Designing a minibinder against sulfate adenylyltransferase

The starting design was a 66-residue helical minibinder directed at a protein annotated as sulfate adenylyltransferase, from Pseudomonadota. Every structure and every effect on binding described here came from computation, and none was measured.

Target: MASFVLDSSRVCTGSIVIEESTLRARTIKQLFFVWLILAVSITTAGNSGFPPEFLDNIASQFGQRAKQRIIDWQQLIQESKGDSEWQTINAVNAFFNRIDFISDDRHWGQTDYWATPVEMLSTNGGDCEDFSIAKYFTLLELGVPDERLRITYVKALELNQAHMVLAYYETPESEPLILDNLINKIRSASQRSDLLPVYSFNGNNLWMSKERGQGRAIVGGSQRINLWRDLNIRMKQEREGGSSYTAQDMAR

Starting binder: NEEEYLRIIEEYKYEAQEAESLDELIDVFIKYLDEMKELAGDDEDADDFKEELFDAFLEQVDELYQ

The predicted pose of the binder on its target:
Amino acid sequence: MASFVLDSSRVCTGSIVIEESTLRARTIKQLFFVWLILAVSITTAGNSGFPPEFLDNIASQFGQRAKQRIIDWQQLIQESKGDSEWQTINAVNAFFNRIDFISDDRHWGQTDYWATPVEMLSTNGGDCEDFSIAKYFTLLELGVPDERLRITYVKALELNQAHMVLAYYETPESEPLILDNLINKIRSASQRSDLLPVYSFNGNNLWMSKERGQGRAIVGGSQRINLWRDLNIRMKQEREGGSSYTAQDMAR
Amino acid sequence: NEEEYLRIIEEYKYEAQEAESLDELIDVFIKYLDEMKELAGDDEDADDFKEELFDAFLEQVDELYQ
């Protein structure tokens, strides 16, 4: 088994490593070019994204880089339409794994808060739950069926820490592929023996799981997870209201 | 053996109250789930008790972060 160097700064429970990067200059140049292309696409796409008022509020509250991250996310969704599921899974995993990441459990008030993709991208922060949730909703929007996706809580054995990943099942019988913020390369569950599954869920279902084999379906489904219900309420409000965010009042 | 399954759940609840983090709570849950699986073997009647154990785990996760 190839040895992975796991950076504990990227697991849940929030050691924070902020990597300042010289890539900002290159990113700005790429964003200027992408902005020109994106402006044309936005004009032709109409209301495929968020209203300008919503984006302006994001910029006002979180800065221009936050607004740009949401625009880049909208562009990912548009550019991935029509791709194969495998291409889509890889593009979504790579997109979120390349976003500047600041895990700050102390900033969230040490409460395990499950952010919407907008909240996660706006703050450029959150722990492993936020990455897995953002990938899940993005894949759903791109047409990956919910029954192929399981948000999976695991124990990262080498780090001795709780962690969350997204499992993708090509078929019900297949070994899942694991989308993980710790490792850019997508690997199968058997190649991730460093992860011990605890439970998993998707839009309606909840499973009690173990490292191998099938999980046990739990009566009541994923609605039994209070954090999941609260997240879905906020997702709905974002699409209906479009203008105000209360991501735990942004760390306070 | 239902009495033993219920004992495992009660011991879980007692120990889980002392967990101060999700990591600790997951460790406690795994410990007692494994104990129940070892006791149960192929006994499908244990499935309801495994679900009851999981219910208690979910409740404690919610309490940990209130």

The binder lay with its second and third helices against the target's strands and nearby loops. Residues numbered above 100 belong to the target, and the rest to the binder. On helix 2, L22, I26, F29 and I30 covered a patch including Y153, L196 and V198, while D23 hydrogen-bonded to the A162 backbone and D27 paired with K155. On helix 3, F54 nestled among Y199, L206, M208 and I218, with F57 also against Y199. D47, D48 and E51 formed salt bridges with R216, and D55 with R224. Each trial made replacements in the parent, the best design up to that point.

Trial 1. The replacements were I to V at position 26, D to A at position 62 and Y to V at position 65. Versus the parent, the variant was predicted to bind worse. I26 had touched target Y153, D62 had hydrogen-bonded to N226, and Y65 had rested on T111 and D112. Shortening all three may have removed too much contact, but no reliable pose emerged to show this.

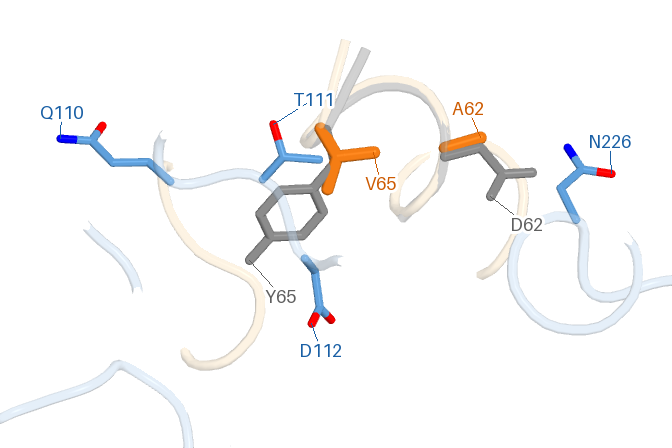
Y to V at position 65 and D to A at position 62, overlaid on the earlier pose near T111, D112 and N226, with old side chains gray, new ones orange and target residues blue. In every panel, a dashed line is a polar contact in that particular model; the discussion ignores those that don't recur across predictions.

Trial 2. With D to E at position 27 and E to Q at position 51, predicted affinity was lower. The first lengthened the acid paired with target K155, and the second neutralized one paired with R216. Either could have disturbed a salt bridge, though the variant's placement was uncertain.

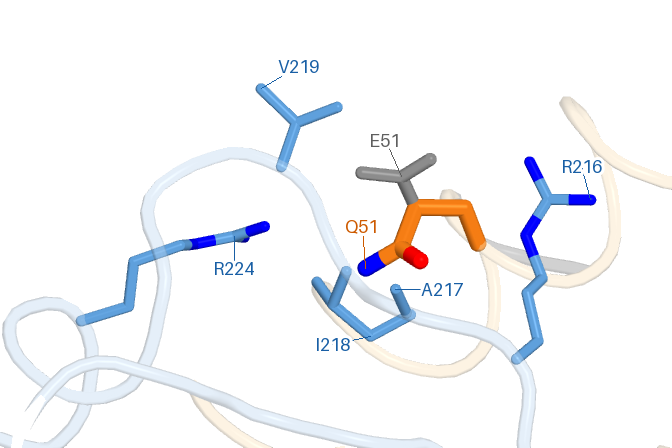
E to Q at position 51, overlaid on the earlier pose near target R216 and I218.

Trial 3. L to F at position 22 and F to Y at position 54 made the binder far less sticky toward the target in the prediction. L22 had leaned on target Y153, and F54 had filled the hydrophobic patch around L206. Both side chains grew, and with no dependable pose their effects could not be separated.

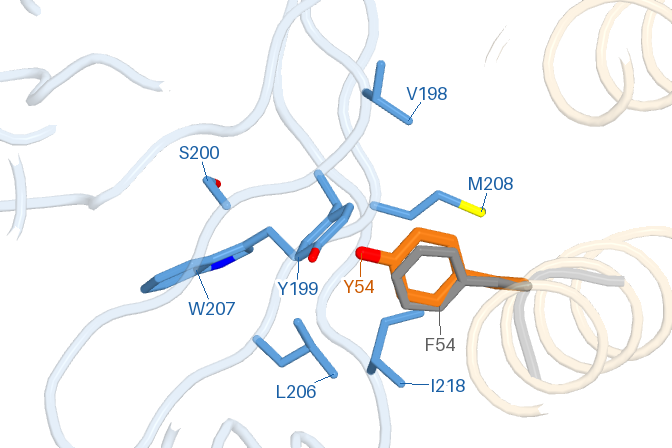
F to Y at position 54, overlaid on the earlier pose among target Y199, L206, M208 and I218.

Trial 4. Predicted binding with Y to F at position 65 held about level, so the parent stayed. The ring kept target D112 and exchanged T111 for L227, while the D47–R216 salt bridge and D62–N226 hydrogen bond disappeared. The tyrosine hydroxyl seemed dispensable.

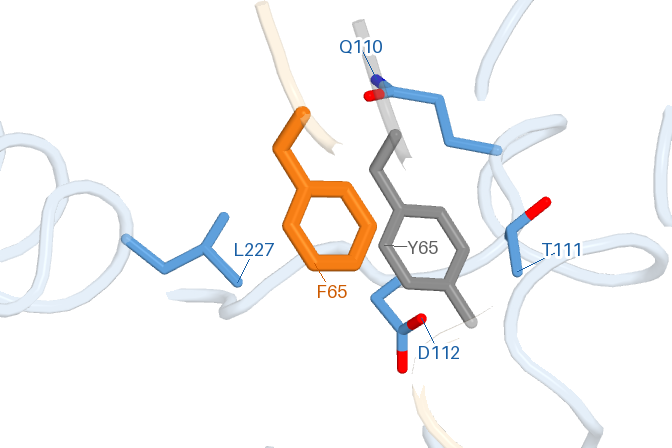
Y to F at position 65, beside target T111, D112 and L227.

Trial 5. A variant with D to V at position 23 and L to N at position 58 was predicted to bind far worse than the parent. Valine's side chain could not supply the hydrogen bond to the target's A162 backbone, and asparagine put a polar group where leucine had grazed L206. Either may have mattered, and no trustworthy pose was found.

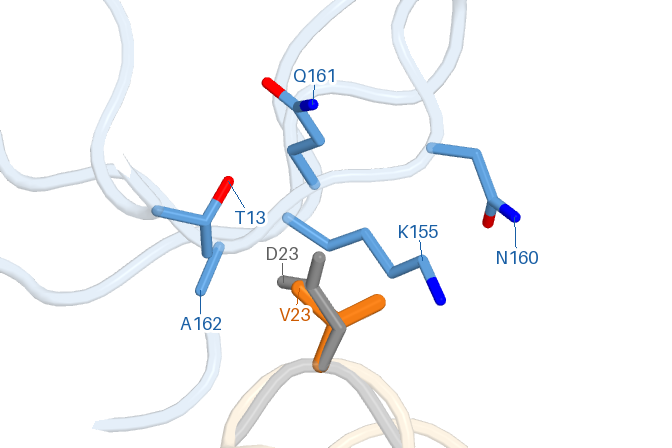
D to V at position 23, overlaid on the earlier pose near target Q161 and A162.

Trial 6. Once F to Y at position 54 stood alone, computed affinity was far lower. The complex could not be placed reliably, but the only addition was a hydroxyl. Burying it among target Y199, L206, M208 and I218 probably crowded the site or cost it its bonds to water. This replacement could have accounted for trial 3 by itself.

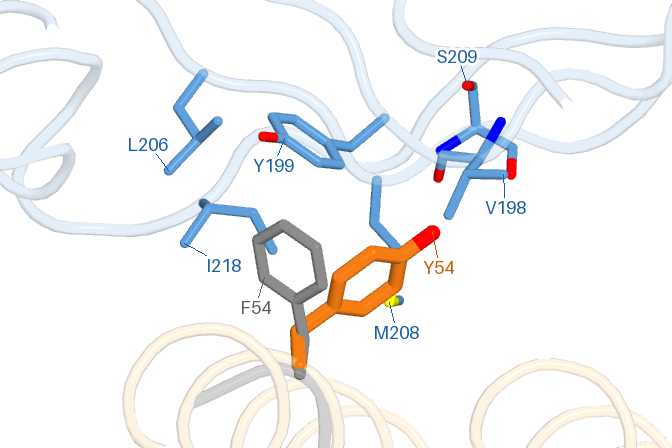
F to Y at position 54, overlaid on the earlier pose beside target Y199, L206, M208 and I218.

Trial 7. I to K at position 26 and K to E at position 37 left the modelled binder less sticky. K37 had made no lasting target contact, whereas I26 had lain against Y153. A positive charge in that patch, close to target K155, was the likelier cause, although the pose was unresolved.

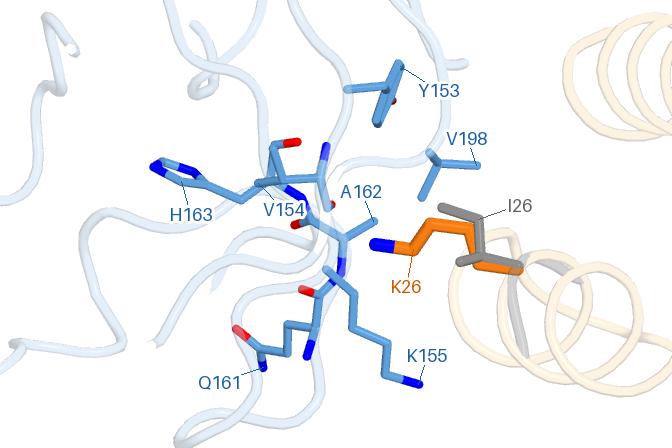
I to K at position 26, overlaid on the earlier pose near target Y153, K155 and V198.

Trial 8. Predicted binding with D to N at position 23 improved, and this variant became the parent. Asparagine kept the contact with target Q161 and the bond to the A162 backbone, adding hydrogen bonds to K155 and the N160 backbone. An amide can both donate and accept hydrogen bonds, which probably suited this site better than a carboxylate. Elsewhere, L33 reached M208 and Y65 reached L227.

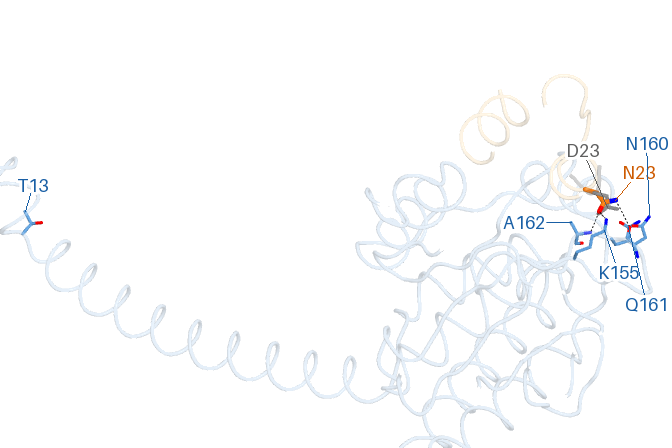
D to N at position 23, with target K155, N160, Q161 and A162.

Trial 9. Against the new parent, L to A at position 58 was predicted to bind far worse, with no reliable pose. Leucine had only brushed target L206 and R224, so its contacts did not explain a loss this large. It may have sealed the edge of the hydrophobic patch or supported the binder's fold.

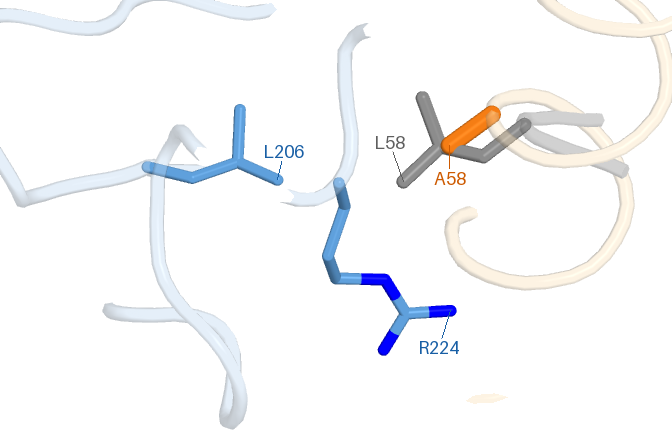
L to A at position 58, near target L206 and R224.

Trial 10. With L to Y at position 22, N to Y at position 23 and D to V at position 47, expected affinity was far lower. Y22 spread onto target D112, W114 and L227, but Y23 lost the asparagine's hydrogen bonds, and V47 touched R216 without a salt bridge. The added packing apparently could not repay the lost polar interactions.

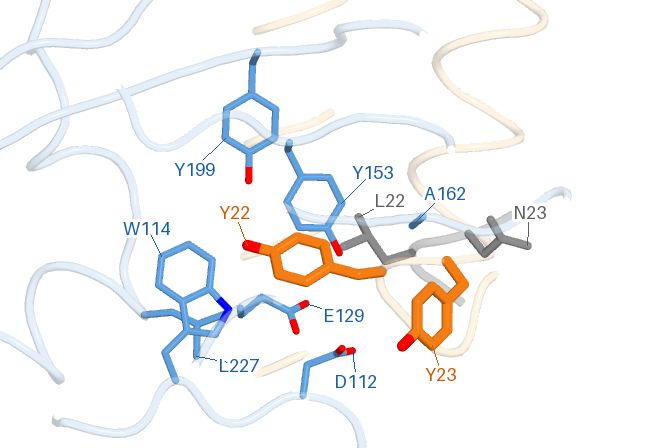
N to Y at position 23 and L to Y at position 22, near target D112, W114, Y153 and A162.

Trial 11. D to H at position 47 and L to K at position 58 rendered the binder far less sticky in the model. Histidine removed an acid paired with target R216, and lysine brought a positive charge near R224. Both plausibly suited this arginine-rich surface poorly, but no convincing pose was available.

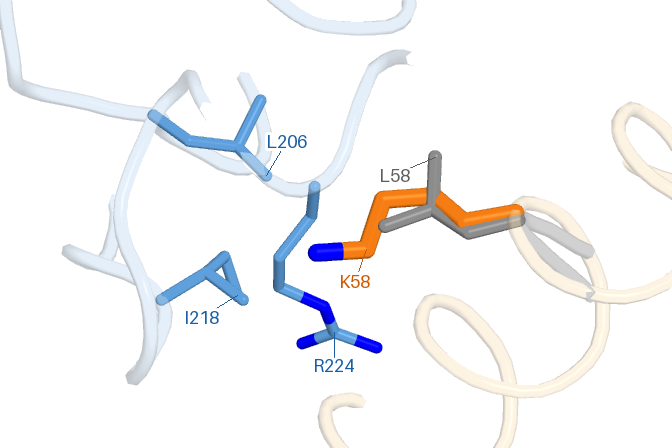
L to K at position 58, overlaid on the earlier pose near target L206 and R224.

Trial 12. Predicted binding with L to A at position 33 and Y to Q at position 65 improved, and both were carried forward. A33 no longer reached target M208, while Q65 kept L227 but let go of D112. F57 gained contact with V198. Smaller side chains may have let the helices settle differently, though the contacts did not clearly explain the gain.

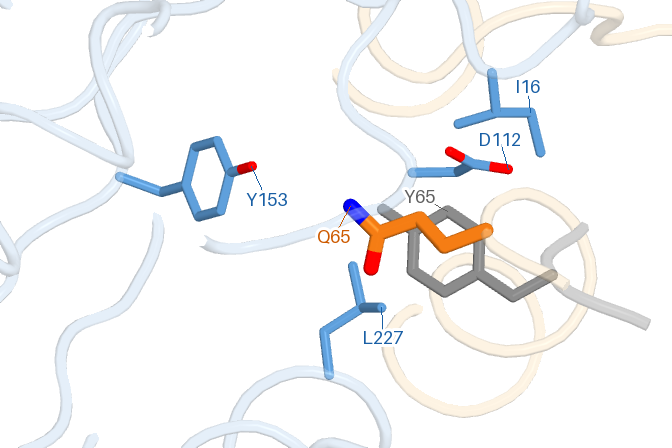
Y to Q at position 65, near target D112, Y153 and L227.

Trial 13. A variant with I to F at position 26, I to F at position 30 and E to M at position 52 was predicted to bind far worse than the parent. F26 reached target Y153 and Y199, F30 traded L196 for V198, and M52 stayed clear of the target. The binder shifted, separating L22 from Y153 and breaking N23's bonds to K155 and N160, while both found D112. Two new rings a helical turn apart may have been too bulky.

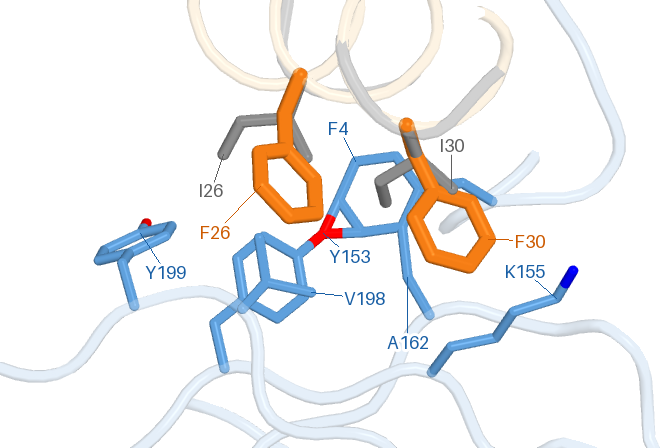
I to F at positions 26 and 30, near target Y153, K155 and V198, with the old binder laid onto the new pose.

Trial 14. After S to D at position 21, L to Y at position 22 and Q to F at position 65, computed affinity was far lower. D21 made no stable target contact, Y22 added A162, and F65 moved to D112 from L227. N23 again lost its bonds to K155 and N160, perhaps displaced by its larger neighbour.

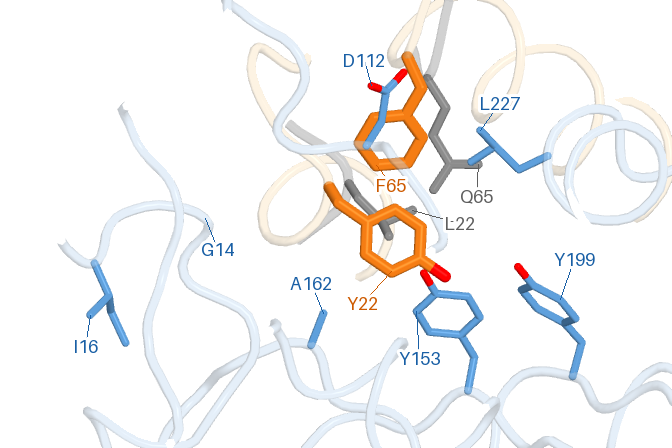
L to Y at position 22 and Q to F at position 65, near target D112, Y153, A162 and L227.

Trial 15. S to T at position 21, I to V at position 30 and D to S at position 47 made the binder less sticky by prediction. T21 remained off the interface, V30 kept target L196 but lost K155, and S47 merely skimmed R216. The lost packing, the lost salt bridge or both probably contributed.

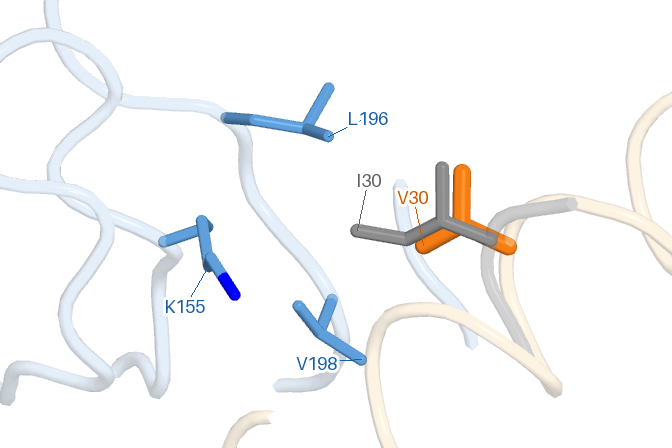
I to V at position 30, beside target K155, L196 and V198.

Trial 16. Predicted binding with I to F at position 26, K to E at position 37 and K to L at position 50 improved, giving a new parent. Where isoleucine had made only glancing contact, F26 lay against target Y153, V154, K155, A162, V198 and Y199. L50 settled onto M208, and E37 lightly touched K210 and E211. F29 also gained M208, and Q65 hydrogen-bonded to Y153. Fuller hydrophobic packing was the likely benefit, this time with I30 retained, but no replacement was tested alone.

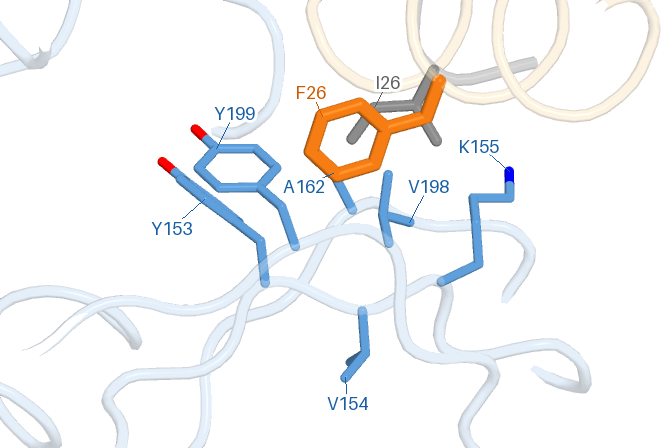
I to F at position 26, among target Y153, K155, A162, V198 and Y199.

Trial 17. Versus that parent, E to K at position 37 with Q to L at position 65 was predicted to bind far worse. K37 remained peripheral, while L65 rested on target D112, giving up L227 and the hydrogen bond to Y153. F26 lost K155 and F29 lost M208. New salt bridges from D48 and E51 to R216 evidently did not compensate.

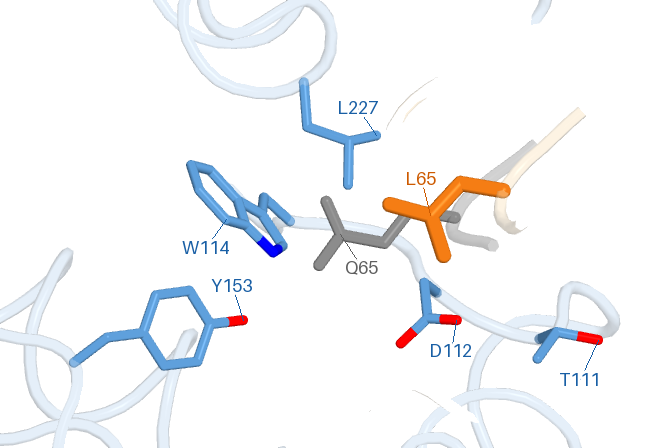
Q to L at position 65, near target D112, Y153 and L227.

Trial 18. With F to I at position 26 and Q to L at position 65, expected affinity was far lower. I26 touched only target Y153, L65 again lost the glutamine's hydrogen bond, and F57 left V198, although new salt bridges formed to K210 and R216. Because this trial and the previous one shared L65, neither isolated the effect of reverting position 26 or 37.

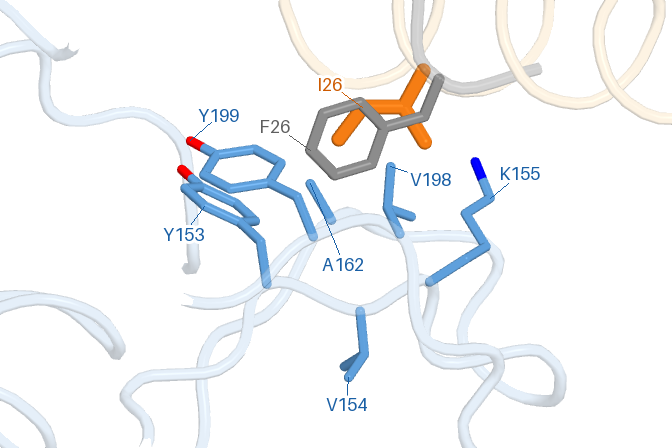
F to I at position 26, near target Y153, K155, V198 and Y199.

The best design overall came from trial 16. It differed from the start by N23, F26, A33, E37, L50 and Q65, had a confidently modelled interface, and was predicted to bind far better.

Final binder: NEEEYLRIIEEYKYEAQEAESLNELFDVFIKYADEMEELAGDDEDADDFLEELFDAFLEQVDELQQ

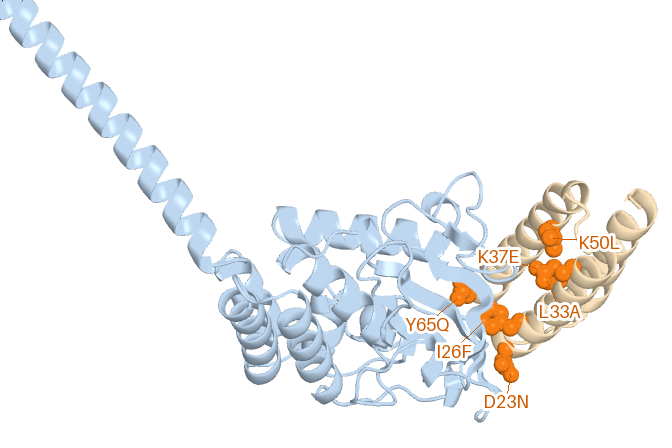
The whole final complex, with the target pale blue, the binder pale orange and side chains that differ from the start as orange spheres.

The predictions favored a hydrophobic centre with well-placed polar groups around it. Single replacements gave the clearest evidence: phenylalanine over tyrosine at position 54, in the target's Y199, L206, M208 and I218 patch; leucine over alanine at 58; and asparagine over aspartate at 23, bonding to K155 and the backbone of N160 and A162.

Combined replacements more tentatively favored phenylalanine at 26 beside isoleucine at 30, leucine at 50 against M208, and glutamine at 65 bonding to Y153. F29 and F57, never varied, completed the packing, and acids at 27, 47 and 55 paired with target K155, R216 and R224. The predictions argued against a hydroxyl on the ring at 54 and, less certainly, against aromatics at 22, rings at both 26 and 30, lysine at 26 or 58, leucine at 65 and removal of the acid at 47.